# Designing a minibinder against adenosine monophosphate-protein transferase

Target sequence: MVRIEVIDIEKPEGVEVIIGQGNFSIFTVDDLARALLTAVPGIKFGIAMNEAKPQLTRYTGNDPELEALAAKNAVKIGAGHVFVILMKNAYPINVLNTIKNHPAVAMIYGASENPFQVIVAETELGRAVIGVVDGKAANKIETDEQKKERRELVEKIGYKID

Starting binder, 84 residues: SSAIAAAERLLARLRARGDRPPSPALREEVKAVLRRLIDFFDRHGDPFMAQFTQNARGKVDEYDAERIRDYLAYFLRIAQEAAQ

The two are predicted to dock like this:
């Protein structure tokens, strides 16, 4: 019998979350933390990762709230080798290539500032992440006017080339 | 409570200094109040977070000026939430 749970990710508004699957044999949360610091000077973050043996949540970071919440979220998820990153002063686009290419990272389930949930399946062996919910469901197709608005917004935030 | 009020006053004093590091005496005051806040949550907090709280308490003397301020602000906020 498989039991399904929905885990609400607890984080302040505006904080980015990244949820992934790792293999942290000789690497630890500390190695991933150093990779983030290298990629984005000034990043504030907390990282937590669940080990299966021992059955402990490991954690590190440079911001007390983000460390606490990363650890809490990881314990709530419970799935072995899942990691949780909470961060501010950085965006996922700043760090995702670094994370994806890290030797300890097997995959990324999701990355978002939105309200976020993790869907977990519990079996006799343990717990597995089977999906994520990244914000509210889409319910409309944009109009031409809305398309123009989003393109103008991109220019306002500094991605204008000309 | 009295620990909350003390922490509020200390955090205000720290923020009023801007980028100036706290004096040794002020750092010791902050450490003492931070320990009181942490002890409060060791008794009243989420059991799954008890180990995190104890780890933080064990490192109070190791924190530099920036981290001690961050920890004071964090534990003050969660103490205020718990008091509601």
């Amino acid at each position: 019998m498989v039991r399904i749970e929905v885990i609400d990710i607890e984080k302040p508004e505006g904080v980015e979350v990244i949820i992934g699957q790792g293999n942290f044999s000789i690497f630890t949360v500390d190695d991933l933390a150093r990779a983030l610091l290298t990629a984005v000077p000034g990043i504030k973050f907390g990282i937590a990762m669940n080990e299966a043996k021992p059955q402990l949540t490991r954690y590190t970071g440079n911001d007390p709230e983000l460390e606490a919440l990363a650890a809490k979220n990881a314990v709530k998820i419970g799935a072995g080798h899942v990691f949780v990153i909470l961060m501010k002063n950085a965006y996922p686009i700043n760090v995702l290539n670094t994370i994806k290419n890290h030797p300890a990272v097997a995959m990324i389930y999701g990355a978002s500032e939105n309200p976020f949930q993790v869907i977990v399946a519990e079996t006799e062996l343990g717990r597995a992440v089977i999906g994520v919910v990244d914000g509210k469901a889409a319910n409309k197709i944009e109009t031409d006017e809305q398309k123009k608005e989003r393109r103008e917004l991109v220019e306002k935030i500094g991605y204008k080339i000309d | 409570s009295s620990a909350i009020a003390a922490a509020e006053r200390l955090l205000a004093r720290l923020r009023a200094r801007g980028d100036r590091p706290p004096s040794p005496a002020l750092r010791e005051e902050v450490k003492a109040v931070l320990r009181r806040l942490i002890d409060f949550f060791d008794r009243h907090g989420d059991p799954f977070m008890a180990q995190f709280t104890q780890n933080a308490r064990g490192k109070v003397d190791e924190y530099d000026a920036e981290r001690i301020r961050d920890y004071l602000a964090y534990f003050l906020r969660i103490a205020q939430e718990a008091a509601q």

The site on the transferase centres on a helix bearing Pro64, Glu65, Glu67, Ala68, Ala71 and Lys72, beside the strand residues Tyr59 and Gly61 and the loop residues Asn62 and Asp63. The starting binder faced it mainly with helices 3 and 4. All structures here were predicted, and every statement about binding rests on scoring their interfaces, not on measurement.

## The Lys72 edge and the Pro64 patch

The first variant changed the binder's Asp46 to Gln and Tyr71 to Ile, and was predicted to bind more weakly than the start. Neutral Gln46 lost the salt bridge to the target's Lys72, while Ile71 still lay against the target's Pro64. The binder's Met49 also left the target's Ala68 and Lys72, and its Glu66 left the target's Lys44. Either substitution could have been responsible.

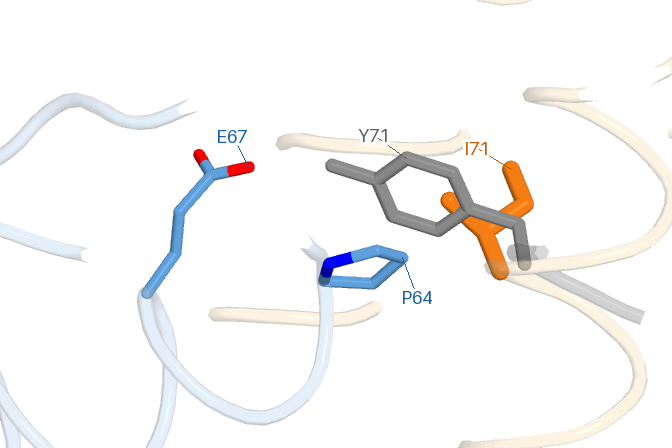
Tyr71 to Ile near the target's Pro64 and Glu67, with the old side chain gray, the new one orange and target residues blue. These views use one predicted model apiece and draw its polar contacts as dashes; a bond that most other predictions lack is treated as absent in the text.

With the binder's Asp46 changed to Glu and Met49 to Gln, predicted affinity stayed about the same. Neither new residue held a steady contact, and the binder's Glu66 and Arg67 lost their salt bridges. However, its Phe48 gained packing on the target's Ala68 and Ala71, and its Phe52 on Pro64, which may have compensated. The starting design remained the base.

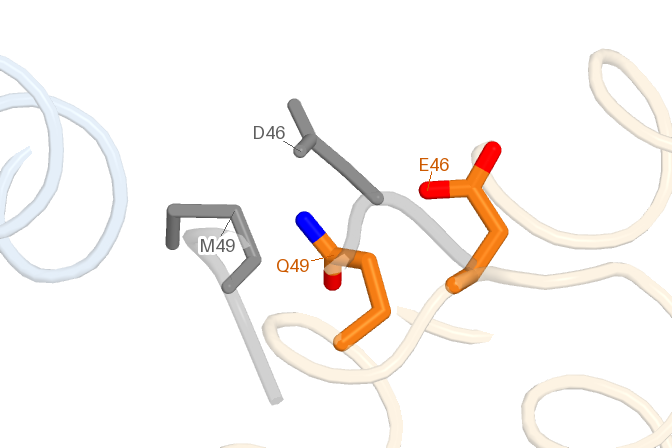
Asp46 to Glu and Met49 to Gln, with the old binder laid onto the new pose and no target residue close enough to draw.

Changing the binder's Arg67 to Tyr and Asp70 to Tyr was predicted to impair binding severely. Arg67 had paired with the target's Glu67, and Asp70 had rested on Pro64. The variant could not be placed reliably, but losing a positive charge and adding bulky rings beside an acidic patch is a plausible cause.

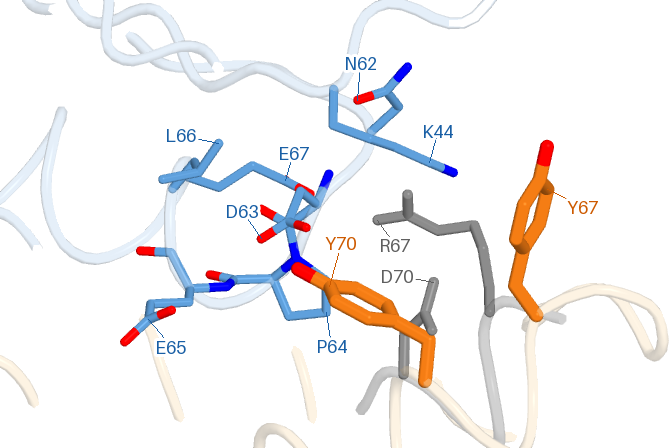
Arg67 to Tyr and Asp70 to Tyr, laid onto the earlier pose near the target's Lys44 and Asn62 through Glu67.

Tyr74 to Thr, alone in the binder, sharply decreased predicted affinity. The tyrosine had covered the target's Pro64, Glu65 and Ala68, and no dependable binding arrangement emerged without it. Threonine is probably too short to span that surface.

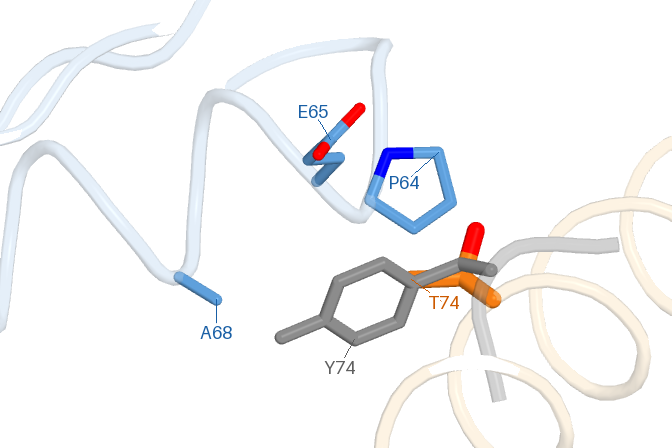
Tyr74 to Thr beside the target's Pro64, Glu65 and Ala68.

A variant changing the binder's Met49 to Glu and Tyr71 to Leu was predicted to bind more weakly. Glu49 traded packing on the target's Ala68 and Lys72 for a salt bridge with Lys72, but the binder's Asp46 lost its own bridge to that lysine. Leu71 still touched the target's Pro64, and the binder's Phe48 gained contact with Ala71. The new charge pair seems only to have replaced the old one.

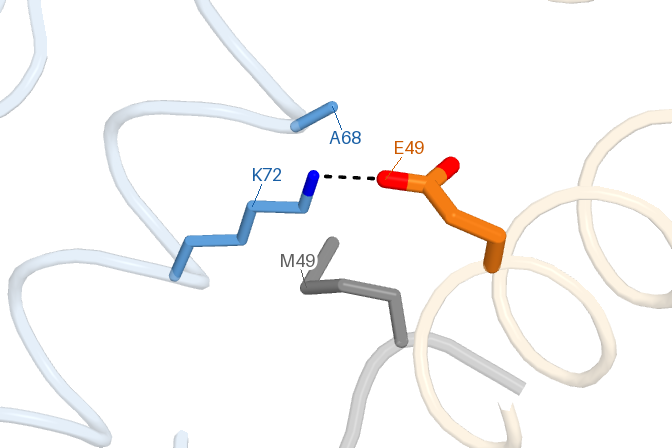
Met49 to Glu beside the target's Ala68 and Lys72.

## The binder's surrounding framework

Gly58 to Asp, in binder helix 3, was predicted to improve binding. Neither residue made steady contact with the target. Elsewhere, the binder's Phe52 reached the target's Ala71 and its Tyr71 hydrogen-bonded to Glu67, while its Asp46 and Glu66 salt bridges and the contact of Met49 with Ala68 disappeared. Replacing flexible glycine may have steadied the helix. This became the best design so far.

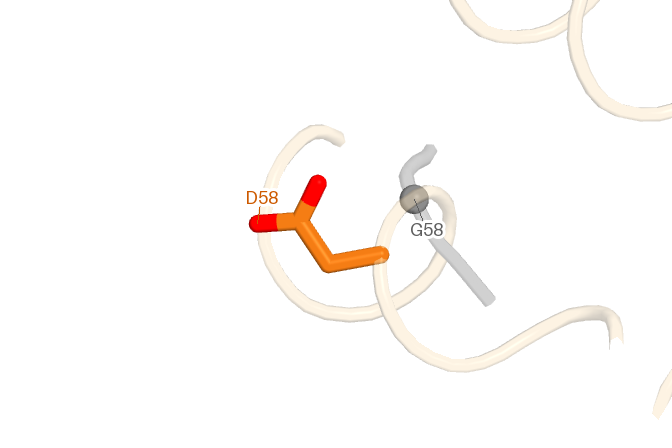
Gly58 to Asp, with no target residue close enough to draw.

Predicted affinity increased again when the binder's Phe40 became Leu and Gln80 became Arg, and both were carried forward. Neither position, in helices 2 and 4 respectively, steadily touched the target before or after. The binder's Phe48 gained packing on the target's Ala68, while its Phe52 lost Ala71. These contacts do not explain the gain.

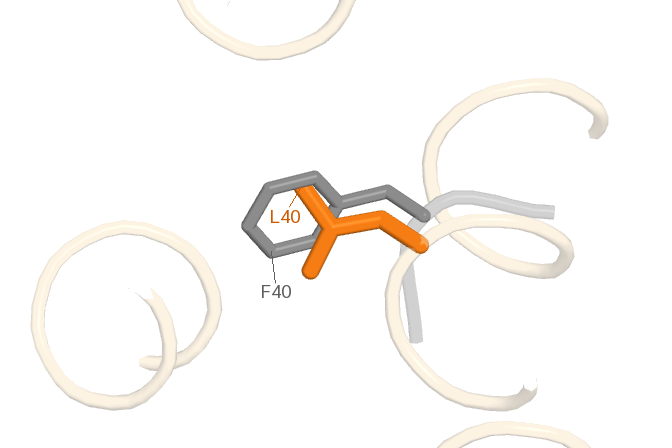
Phe40 to Leu, with no target residue near enough to show.

## The face over Tyr59 and Ala68

Next came Phe52 to Val with Tyr71 to Trp in the binder, a pair predicted to bind more tightly. Phe52 had lain across the target's Tyr59, Pro64, Glu67 and Ala68, whereas Val52 only grazed Tyr59 and Ala68. Trp71 kept the packing on Pro64 and Glu67 without tyrosine's hydrogen bond, and the binder's Phe48 left Ala68. A broader ring at 71 and a smaller residue at 52 may fit well together. Both entered the best design so far.

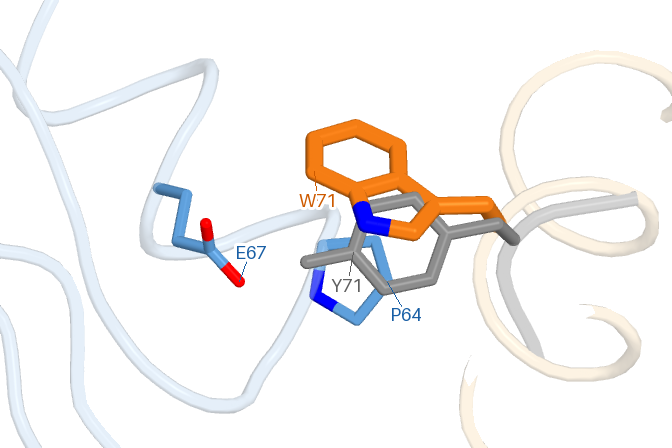
Tyr71 to Trp beside the target's Pro64 and Glu67.

Changing the binder's Val52 to Phe and Ile78 to Glu greatly decreased predicted affinity. Phe52 packed against the target's Tyr59, Ala68 and Ala71, more than valine had managed. Position 78 had no steady target contact in either form, so a charge there may have disturbed the binder's own packing.

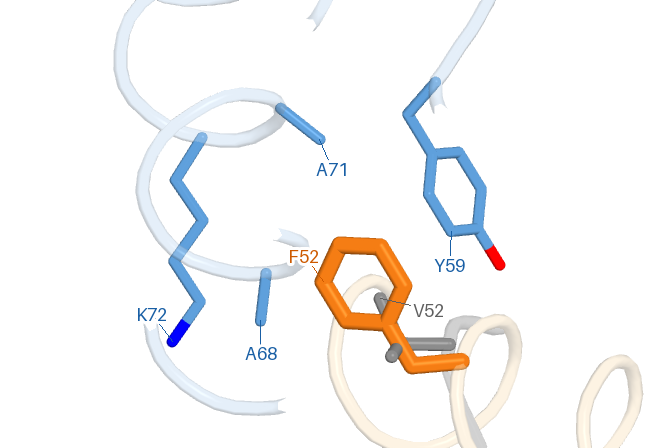
Val52 to Phe among the target's Tyr59, Ala68, Ala71 and Lys72.

The binder's Val52 to Phe by itself was predicted to impair binding, though less severely, suggesting that Glu78 had added to the previous loss. The ring again met the target's Tyr59, Ala68 and Ala71. With Trp71 in the binder, valine was therefore favored despite touching less, perhaps because it let the helices settle more comfortably.

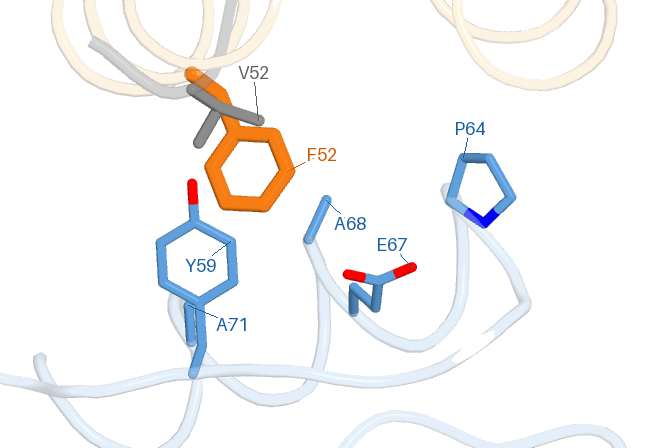
Val52 to Phe near the target's Tyr59, Pro64, Glu67, Ala68 and Ala71.

Val52 to Arg with Glu66 to Ile gave a binder predicted to bind far more weakly. Its position on the target was uncertain. Glu66 had no steady contact by this stage, and Val52 had only brushed the target's Tyr59 and Ala68. A long, charged arginine may suit that rather nonpolar spot poorly, although the substitutions were not separated.

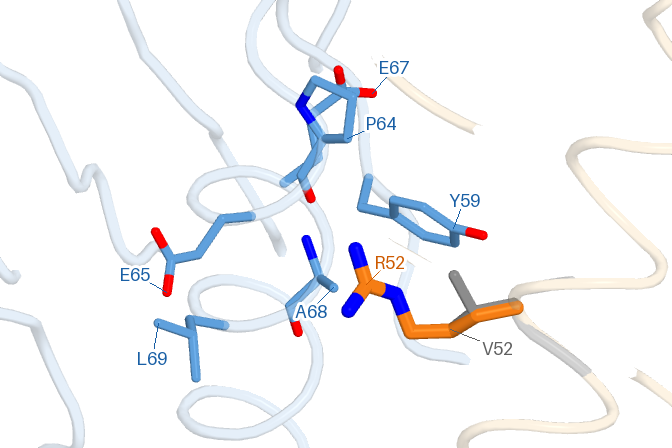
Val52 to Arg, laid onto the earlier pose near the target's Tyr59, Pro64, Glu65, Glu67, Ala68 and Leu69.

## Around the target's Gly61, Pro64 and Glu67

Predicted affinity fell when the binder's Glu66 became Gln and Arg67 became Lys. Position 66 stayed free of steady contacts. Arg67 had both paired with the target's Glu67 and hydrogen-bonded to the backbone of Gly61, while Lys67 merely skimmed Gly61. Positive charge alone was apparently insufficient, since arginine's branched tip can engage several partners at once.

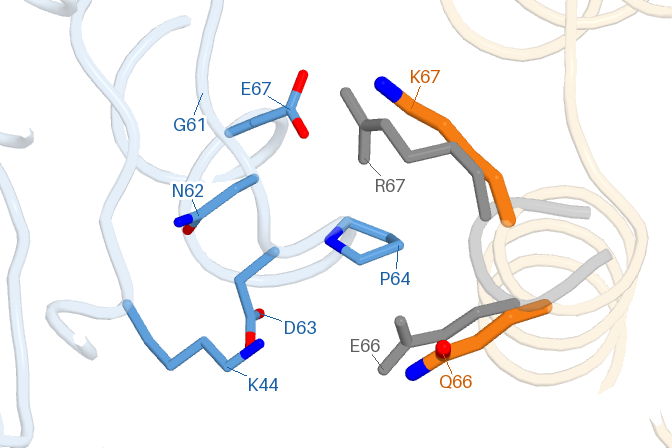
Arg67 to Lys and Glu66 to Gln near the target's Lys44, Gly61 through Pro64, and Glu67.

The binder's Arg67 to Asn with Trp71 to Gln was predicted to weaken binding greatly. No trustworthy complex emerged. Asparagine lacks the charge and reach that had served the target's Gly61 and Glu67, and glutamine lacks the ring that had covered Pro64 and Glu67, so both may have contributed.

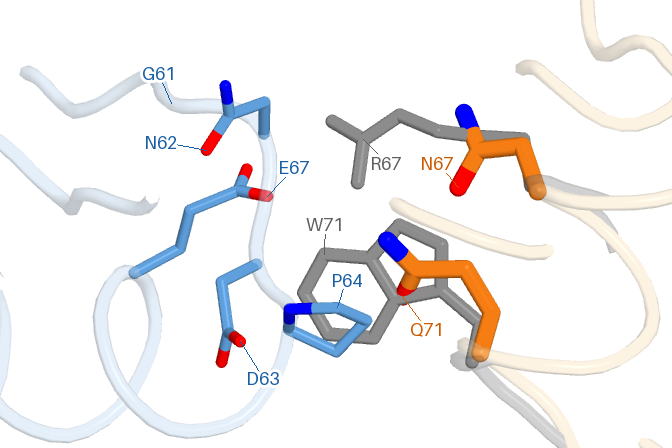
Arg67 to Asn and Trp71 to Gln, laid onto the earlier pose by the target's Gly61 through Pro64 and Glu67.

Changing the binder's Phe48 to Tyr and Arg67 to Glu brought a steep drop in predicted affinity. Phe48 had packed on the target's Ala71 and Lys72, but this variant's docking was too uncertain to read. An acid replacing the partner of the target's Glu67 would probably be repelled, while the effect of the added hydroxyl at 48 remains unknown.

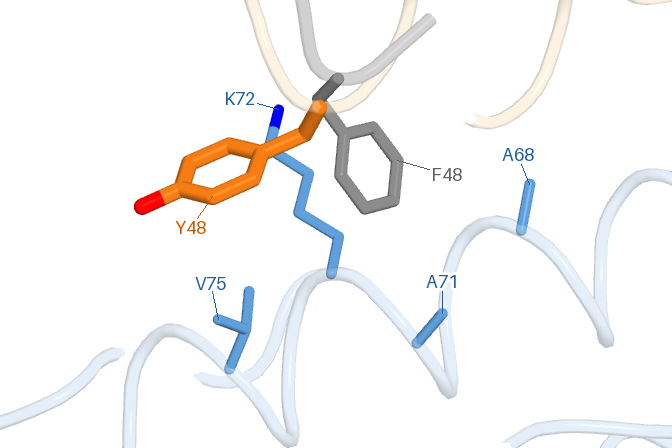
Phe48 to Tyr beside the target's Ala68, Ala71, Lys72 and Val75.

A variant with the binder's Trp71 changed to His and Tyr74 to Phe was predicted to bind much more weakly. His71 retained the target's Pro64 but lost Glu67. Phe74 kept tyrosine's contacts with Pro64, Glu65 and Ala68, and the binder's Phe48 regained Ala68. The smaller ring at 71 is the more visible suspect, but the missing hydroxyl at 74 could also matter.

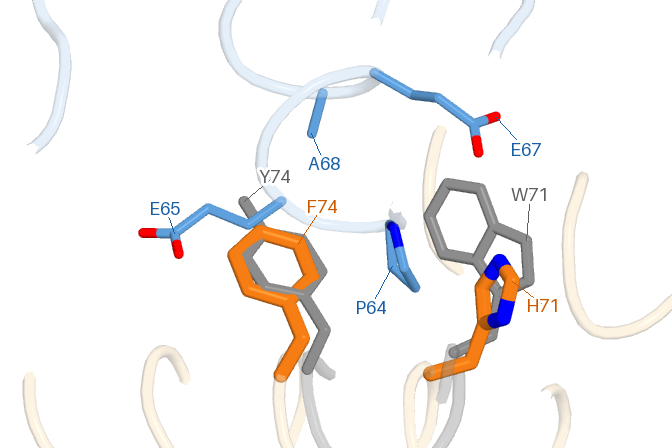
Trp71 to His and Tyr74 to Phe beside the target's Pro64, Glu65, Glu67 and Ala68.

Asn55 to Met with Trp71 to Leu in the binder was predicted to impair binding heavily. The model found no convincing placement. Methionine cannot reproduce asparagine's hydrogen bond to the target's Tyr59, and leucine offers Pro64 and Glu67 less surface than tryptophan, so either loss could account for it.

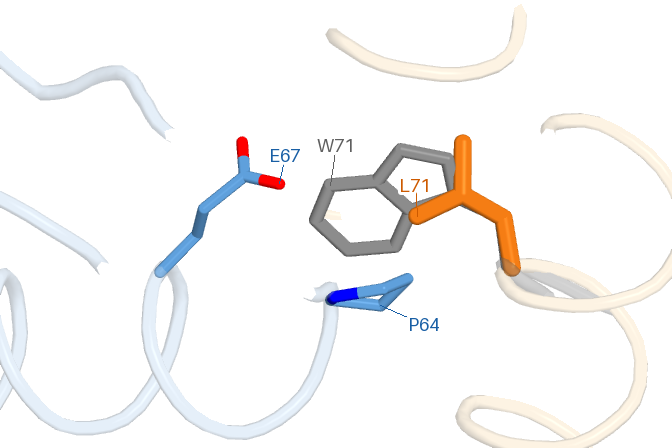
Trp71 to Leu, laid onto the earlier pose beside the target's Pro64 and Glu67.

## What this target wants

The overall best design carried Phe40 to Leu, Phe52 to Val, Gly58 to Asp, Tyr71 to Trp and Gln80 to Arg. It was predicted to bind far more tightly than the start, with a confidently modelled interface.

Final binder: SSAIAAAERLLARLRARGDRPPSPALREEVKAVLRRLIDLFDRHGDPFMAQVTQNARDKVDEYDAERIRDWLAYFLRIAREAAQ

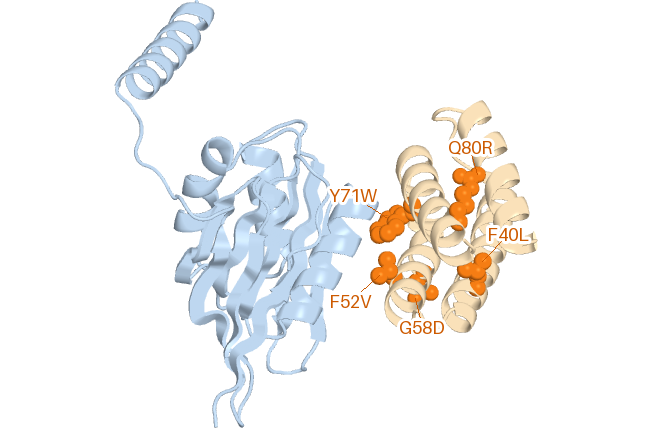
The final complex, with the target pale blue, the binder pale orange and side chains that differ from the start as orange spheres.

The predictions favor broad aromatic cover around the target's Pro64, with the binder's Trp71 extending to Glu67, Tyr74 extending to Glu65 and Ala68, and Asp70 alongside. They also favor arginine at binder position 67, linking the target's Glu67 and Gly61 backbone, although those substitutions were always tested in pairs. At the edges, the binder's Phe48 lay on the target's Ala71 and Lys72, Asn55 hydrogen-bonded to Tyr59, and Arg77, never varied, paired with Glu65.

With Trp71 present, the predictions favor a small nonpolar residue at binder position 52, and away from the interface they favor Asp over Gly at 58. They argue against a short side chain at 74 and, less directly, against shrinking 71, replacing Arg67 or putting an acid at 78. Salt bridges to the target's Lys44 and Lys72 appeared dispensable, and extra contact did not by itself raise predicted affinity.